# Mutating a nanobody against a KfrA domain protein

The target was a KfrA N-terminal DNA-binding domain-containing protein from Myxococcota.

Target sequence: MNQDPVTLVAALRNVIEDTGRDFSSMPFFVRPMVRGGFAKRTGQSLEDWQRLASALLSEVKPDTGPAPVRERHPRLREQLEQLAENYRTAPERASKGMGALAGTLQRVQENSRRREEAVRALISWLG

Starting nanobody (numbered sequentially, as is the target): DVQLQESGGGSVQAGGSLTLSCTASGLVLSINYMGWYRQAPGKERELIATISNRRFAIYKDSVQGRFIITRDNTGDNTKSTVTLQMNRLKPEDTAVYYCNTWEAATNKQTWGQGTRVTVSS

Predicted structure:
Amino acid sequence: MNQDPVTLVAALRNVIEDTGRDFSSMPFFVRPMVRGGFAKRTGQSLEDWQRLASALLSEVKPDTGPAPVRERHPRLREQLEQLAENYRTAPERASKGMGALAGTLQRVQENSRRREEAVRALISWLG
Amino acid sequence: DVQLQESGGGSVQAGGSLTLSCTASGLVLSINYMGWYRQAPGKERELIATISNRRFAIYKDSVQGRFIITRDNTGDNTKSTVTLQMNRLKPEDTAVYYCNTWEAATNKQTWGQGTRVTVSS
Repeated sequence: MNQDPVTLVAALRNVIEDTGRDFSSMPFFVRPMVRGGFAKRTGQSLEDWQRLASALLSEVKPDTGPAPVRERHPRLREQLEQLAENYRTAPERASKGMGALAGTLQRVQENSRRREEAVRALISWLG
Repeated sequence: DVQLQESGGGSVQAGGSLTLSCTASGLVLSINYMGWYRQAPGKERELIATISNRRFAIYKDSVQGRFIITRDNTGDNTKSTVTLQMNRLKPEDTAVYYCNTWEAATNKQTWGQGTRVTVSS
């Protein structure tokens, strides 16, 4: 698929924003635990991801190639791989916690798959 | 208002299993959560597992896959019991475990007296 870097980075920002909305919808006493787990699995906080996505979005234009992005952000591929892995494994973590609401689990699975795909599309572009 | 009755705990060798139980009465049956915090010597009390009245469970990463929280509400909804099955226990799981409830409508938390769990290597 021909996707330009602006679209790919915008998708990353949207994925990060969606994750933030998920956490904010949880009871306040749960938020530190889920934010901490996210940071440990992905290597940086949700806030750091937000800053990174914003920086990338401000830097890329439709004709931007991946080499300048790799040069400016030398750990980006590794960071994105950790983020993708976080979304890949999310349904397994959720299924151990879900009760009788099978429709909710299915929604978690679909959302996590979609988020992982968006991140992996950017990884593919980045090279 | 909310009364908690805790049971379980004790001492076990690393790799072993223990079960904690907590029964709450007096919970308002809108959105609420029951679960466990733990506090190891010299450390802050930390949430490790919680489960809603609709049985959505959330775990701290360090216990995910080893601990299983389940919840049973009575048919008349006067009592709710949560159970924490703790498997593959490690010495770092040694702590006092506190049952906790939270009610969304009032933002009220209630705490149990605590149950000691000791895991020896």

All structures and binding outcomes here came from computer prediction, not measurement.

## CDR2 and the aromatic contacts

The first mutant combined F56S, A57P, Y59A and W102Q, and it ranked far worse than its parent, the starting nanobody. In the parent, CDR2 residues Phe56 and Ala57 lay against target Met98 and Gly97, while Tyr59 grazed Met33 and Lys96. Trp102 in CDR3 covered the target's Pro27, Phe28 and Phe29. The mutant had no reliable pose, so the effect of removing three aromatics could not be separated from that of adding a proline.

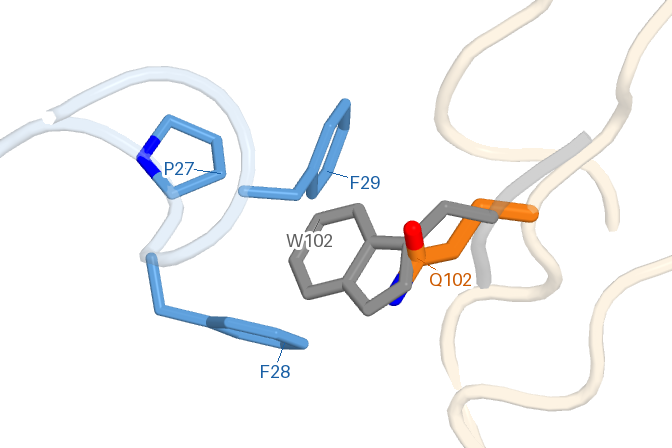
W102Q beside target Pro27, Phe28 and Phe29, with the old side chain gray, the new one orange and target residues blue. Dashes in these pictures mark polar contacts in a single prediction; the description keeps to bonds found in a majority of the models.

Y33K, R55N, F56V and Y59V together gave a much weaker predicted binder, with no dependable placement. The parent's Tyr33, in CDR1, rested on target Pro27 and Phe29, a nonpolar surface that probably suited a ring better than a lysine. Arg55 had only brushed the target's Gly97–Gly99 stretch.

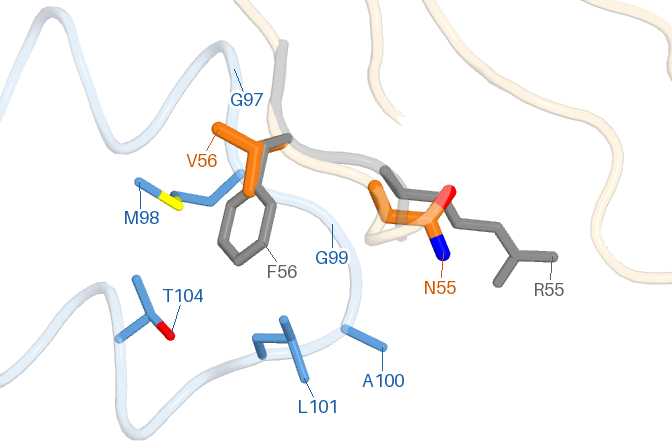
F56V and R55N laid onto the parent's pose, near target Gly97, Met98 and Leu101.

With L29E, R55G, F56R and I58A, the ranking fell far below the parent's, and the complex could not be modelled with confidence. The binder's Leu29 had made no lasting contact, but Ile58 had sat against target Val30 and Met33. Alanine may have left a gap there, while arginine put a charge where Phe56 had met the target's nonpolar Met98.

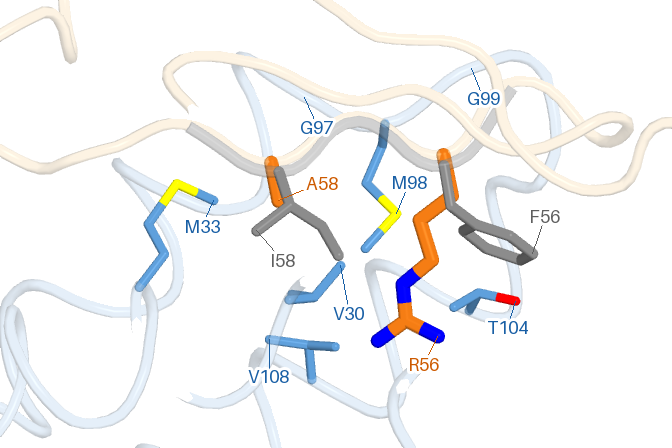
I58A and F56R laid onto the parent's pose, with target Val30, Met33 and Met98.

The mutant carrying Y33H, F56L, A57K and W102R ranked about level with the parent, which was retained. His33 still lay on target Pro27 and Phe29, and Leu56 still met Met98. Lys57 stayed against target Gly97 and added a backbone-to-backbone hydrogen bond with it. Arg102 held only Phe29 of the tryptophan's partners, so tryptophan was dispensable, at least in this combination.

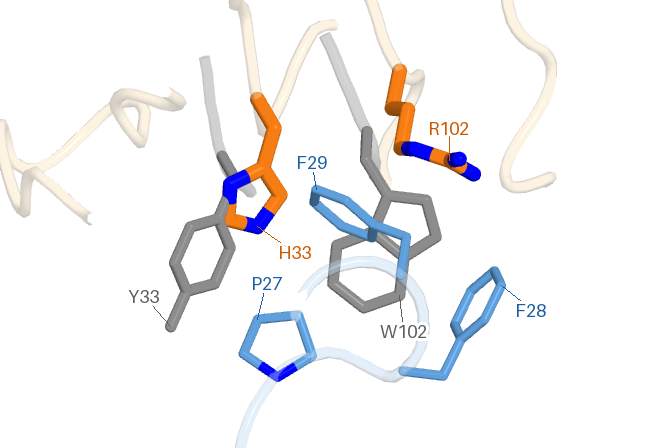
W102R and Y33H next to target Pro27, Phe28 and Phe29.

R54L alone left the ranking essentially unchanged and was not kept. Arg54 in CDR2 had only skimmed target Leu101, and leucine found no steady partner, suggesting that this position contributed little.

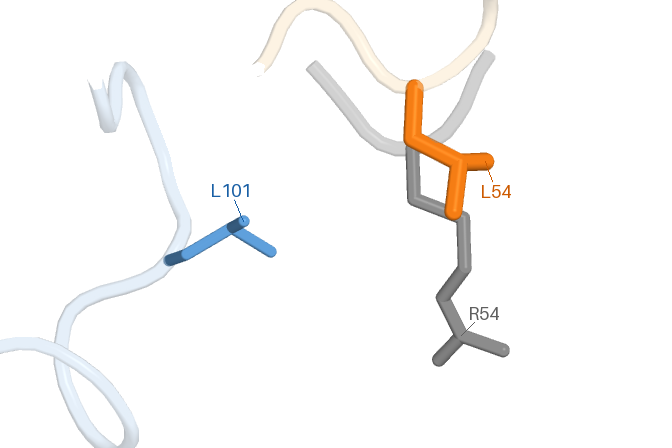
R54L and target Leu101.

R54V, A57L, Y59V and W102M produced a mutant expected to be a far weaker binder. Val54 made no steady contact, Leu57 remained on target Gly97, Val59 grazed only Met33, and Met102 kept only Phe29. The pose shifted, pulling the binder's Tyr33 off target Pro27 and its Gln64 out of packing with Arg93. Since Arg102 had lost the same contacts as Met102 without penalty, that loss alone seemed an insufficient explanation.

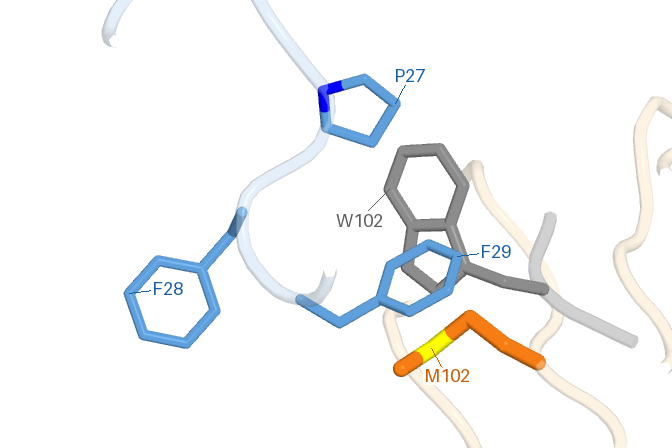
W102M with target Pro27, Phe28 and Phe29.

The combination Y33M, T50M, F56E and Y59M ranked much worse and yielded no trustworthy pose. The binder's Tyr33 and Thr50 had both touched target Phe29, so methionines may have spoiled the fit around that ring. Glu56 also brought a charge to the position facing Met98.

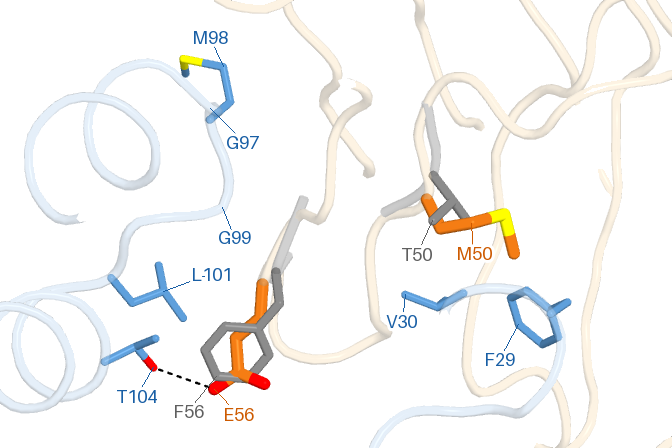
F56E and T50M with target residues including Phe29, Val30 and Met98.

A far weaker binder was also predicted for Y33D, Y59W, N107S and Q109H, which could not be placed reliably. Aspartate was a poor chemical match for target Pro27 and Phe29. In the parent's CDR3, Asn107 had rested on target Phe28 and Gln109 had brushed it. Even an aromatic replacement for Tyr59 did not preserve the ranking here, hinting that the tyrosine mattered more than its light contacts implied.

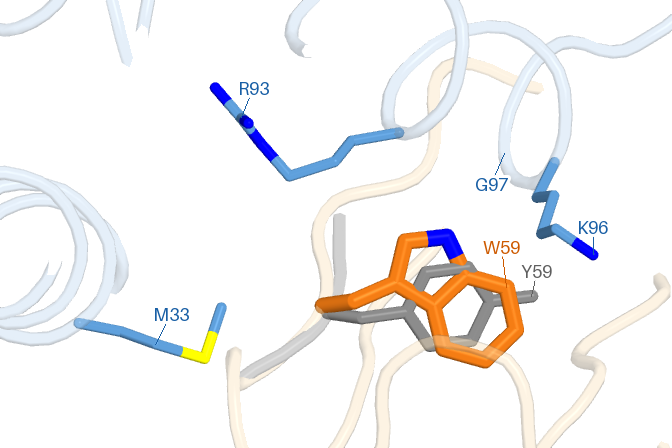
Y59W laid onto the parent's pose, among target Met33, Arg93, Lys96 and Gly97.

## CDR3 and the surface around target Phe29

Y33F, R55L, E103I and A104K made no real difference to the ranking, and the parent stayed. Phe33 kept the contacts with target Pro27 and Phe29, suggesting that the tyrosine hydroxyl was unnecessary. Leu55 skimmed the same loop as the arginine had, and CDR3 positions 103 and 104 had no steady partners before or after.

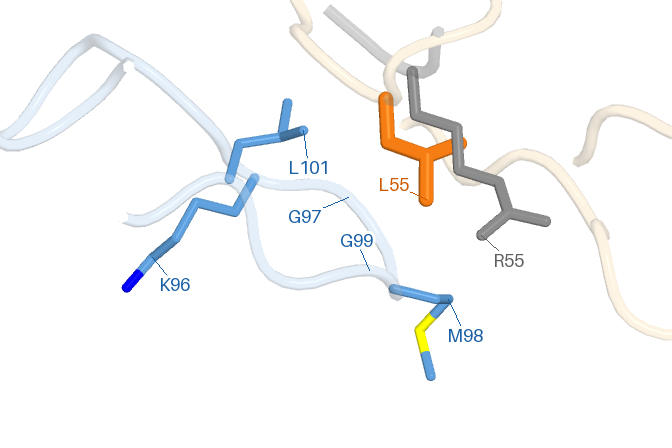
R55L beside the target stretch from Lys96 to Leu101.

A mutant with R55G, F56R, I58A and W102Y ranked far worse, with no confident placement. It repeated the CDR2 mutations of the L29E mutant, which cast suspicion on that shared set, particularly the changes facing target Val30, Met33 and Met98. The smaller ring at 102 could also have contributed.

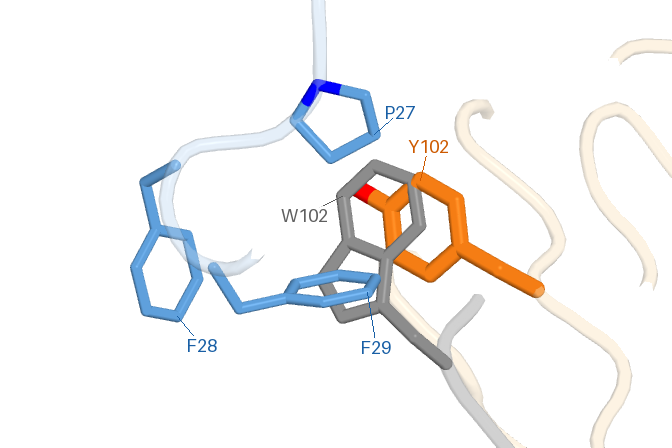
W102Y alongside target Pro27, Phe28 and Phe29.

N100Q on its own ranked better and became the parent. Asn100 in CDR3 had lacked a steady contact, whereas glutamine, one methylene longer, packed against target Phe29. The binder's Ile58 also gained target Met26, and its Asp61 packed against Arg41. The gain belonged to this mutation, probably through its extra reach.

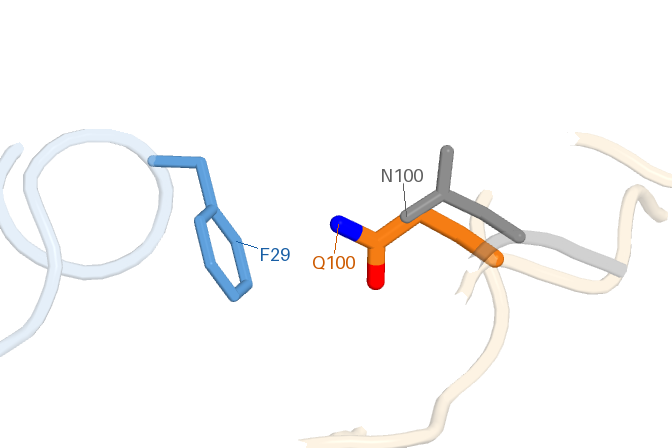
N100Q and target Phe29.

Adding T50S, R55N, A57L and W102F gave a much weaker expected binder with no reliable pose. In the new parent, Thr50 had lightly touched target Phe29 and Val30, Arg55 and Ala57 had faced Gly97, and Trp102 had lain on Pro27 and Phe29. Smaller side chains at 50 and 102 might have loosened the fit, but no single cause could be identified.

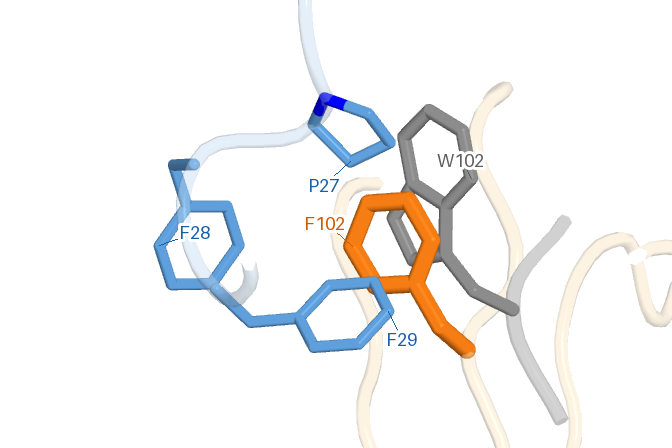
W102F near target Pro27, Phe28 and Phe29.

## The target's Ser95 loop and Met33 helix

R54K, F56Y, A57D and Q109L together were predicted to bind more strongly, and all were carried forward. Ala57 had rested on target Gly97, while Asp57 packed against Ser95 and hydrogen-bonded to it through both backbone and side chain. A short carboxylate is a natural partner for serine. Tyr56 also met Ser95, where this parent's Phe56 had had no steady contact, and Leu109 turned a glancing touch on target Phe28 into nonpolar packing. These gains apparently outweighed the loss of packing between binder 54 and Leu101, Ile58 and Met26, and Asp61 and Arg41, though no one mutation could be credited.

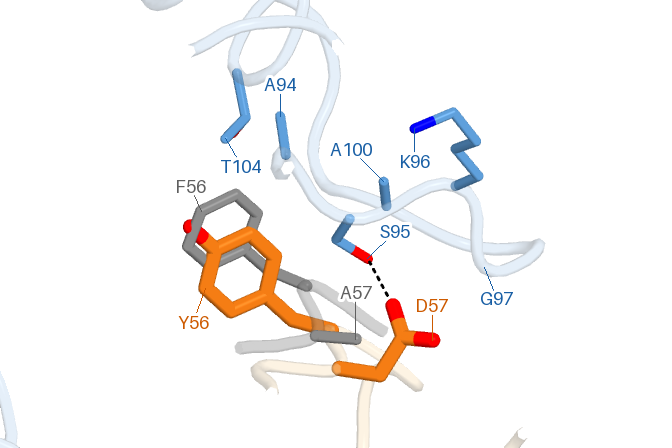
A57D and F56Y by target Ala94, Ser95, Lys96 and Gly97.

The ranking dropped sharply with Y56F, I58V, Q100L and L109F. The ring at 56 moved from target Ser95 to Met26. Otherwise, Val58 still met Met33, Leu100 grazed Phe29 as Gln100 had in this parent, and Phe109 added Phe29 to its Phe28 contact. The contacts did not explain so large a drop.

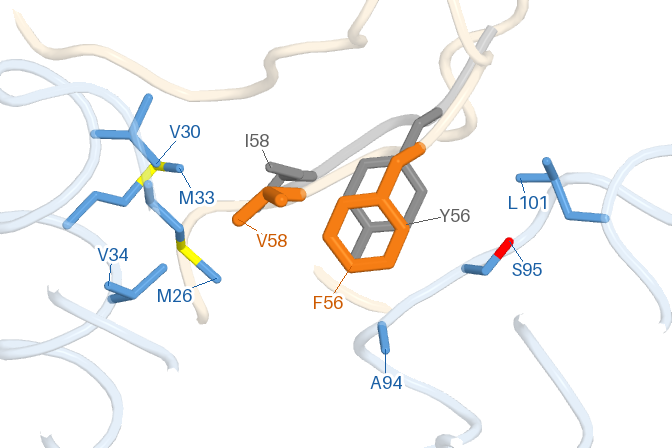
Y56F and I58V with target residues including Met26, Met33 and Ser95.

R55G, I58L, E103I and A104K ranked better, making this mutant the parent. Gly55 skimmed target Ser95, Gly97 and Met98, as arginine had. Leu58 traded packing on Met33 for light contact with Met26, Val30 and Met33, and Ile103 and Lys104 had no steady partners. Asp57 lost its packing on Ser95 but kept the hydrogen bonds. No contact clearly accounted for the gain, although glycine may have eased the CDR2 turn. Its tolerance here made F56R and I58A the likelier problems in the earlier R55G mutants.

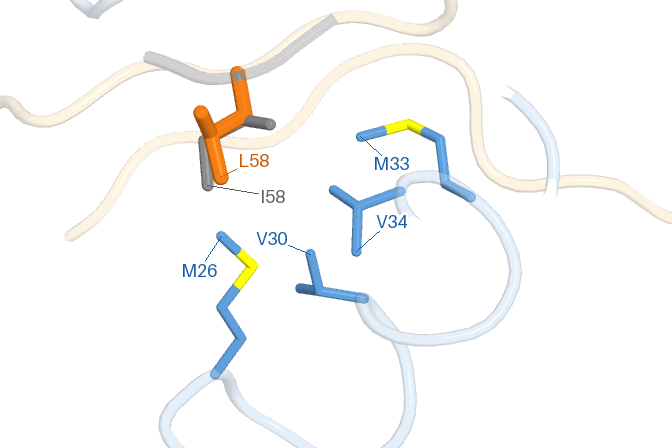
I58L facing target Met26, Val30, Met33 and Val34.

Y56L, L58Y, W102Y and L109R were expected to make a far weaker binder. The pose shifted: position 56 left target Met98 for Thr104 and Val108, the bulkier Tyr58 settled on Met26 and Val34, and both Tyr102 and Arg109 lost Phe28. The binder's Tyr33 came off Phe29, and Asp57 exchanged its Ser95 hydrogen bonds for one to the Gly97 backbone. New packing of binder Thr50 on Val30 and Asp61 on Lys40 evidently did not compensate.

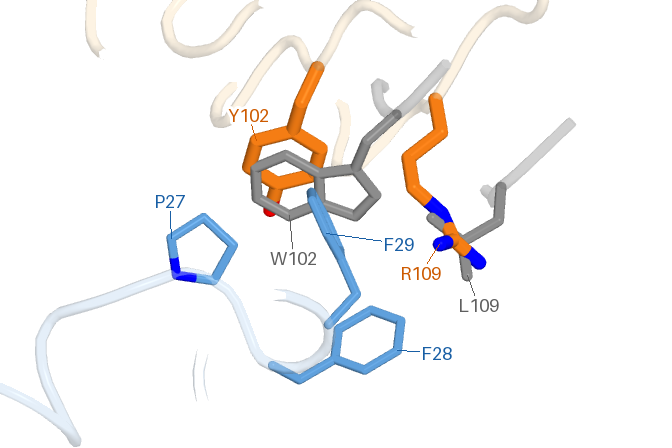
W102Y and L109R with target Pro27, Phe28 and Phe29.

## The whole interface

The best design carried R54K, R55G, F56Y, A57D, I58L, N100Q, E103I, A104K and Q109L. It ranked far better than the starting nanobody, and its interface was predicted with confidence.

Final sequence: DVQLQESGGGSVQAGGSLTLSCTASGLVLSINYMGWYRQAPGKERELIATISNKGYDLYKDSVQGRFIITRDNTGDNTKSTVTLQMNRLKPEDTAVYYCQTWIKATNKLTWGQGTRVTVSS

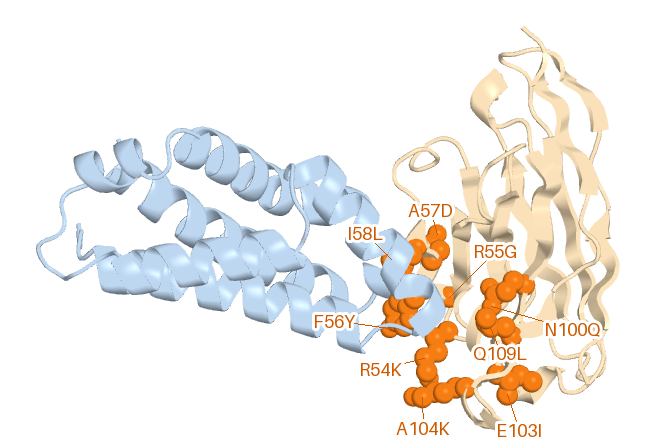
The final complex, with the target pale blue, the binder pale orange and side chains that differ from the start as orange spheres.

The predictions favored broad coverage of the target's nonpolar Pro27, Phe28 and Phe29. On the binder, that meant a ring at 33, the reach of Gln100, a large side chain such as Trp102, and Asn107 and Leu109 against Phe28. The framework contributed too, with Leu47 on target Phe29, Val30 and Met33, Lys60 on Met33, and Asp61 in a salt bridge with Arg41.

In CDR2, they favored Tyr56 near target Met98, Asp57 hydrogen-bonding to Ser95, and leucine or isoleucine at 58. Binder positions 54, 55, 103 and 104 accepted varied side chains.

The changes to avoid were replacing Tyr59, removing the ring at 33, putting a small or charged residue at 56, and making 58 smaller or much bulkier. Each appeared only in mutants that ranked far worse, but always alongside other mutations, so their individual costs remained uncertain.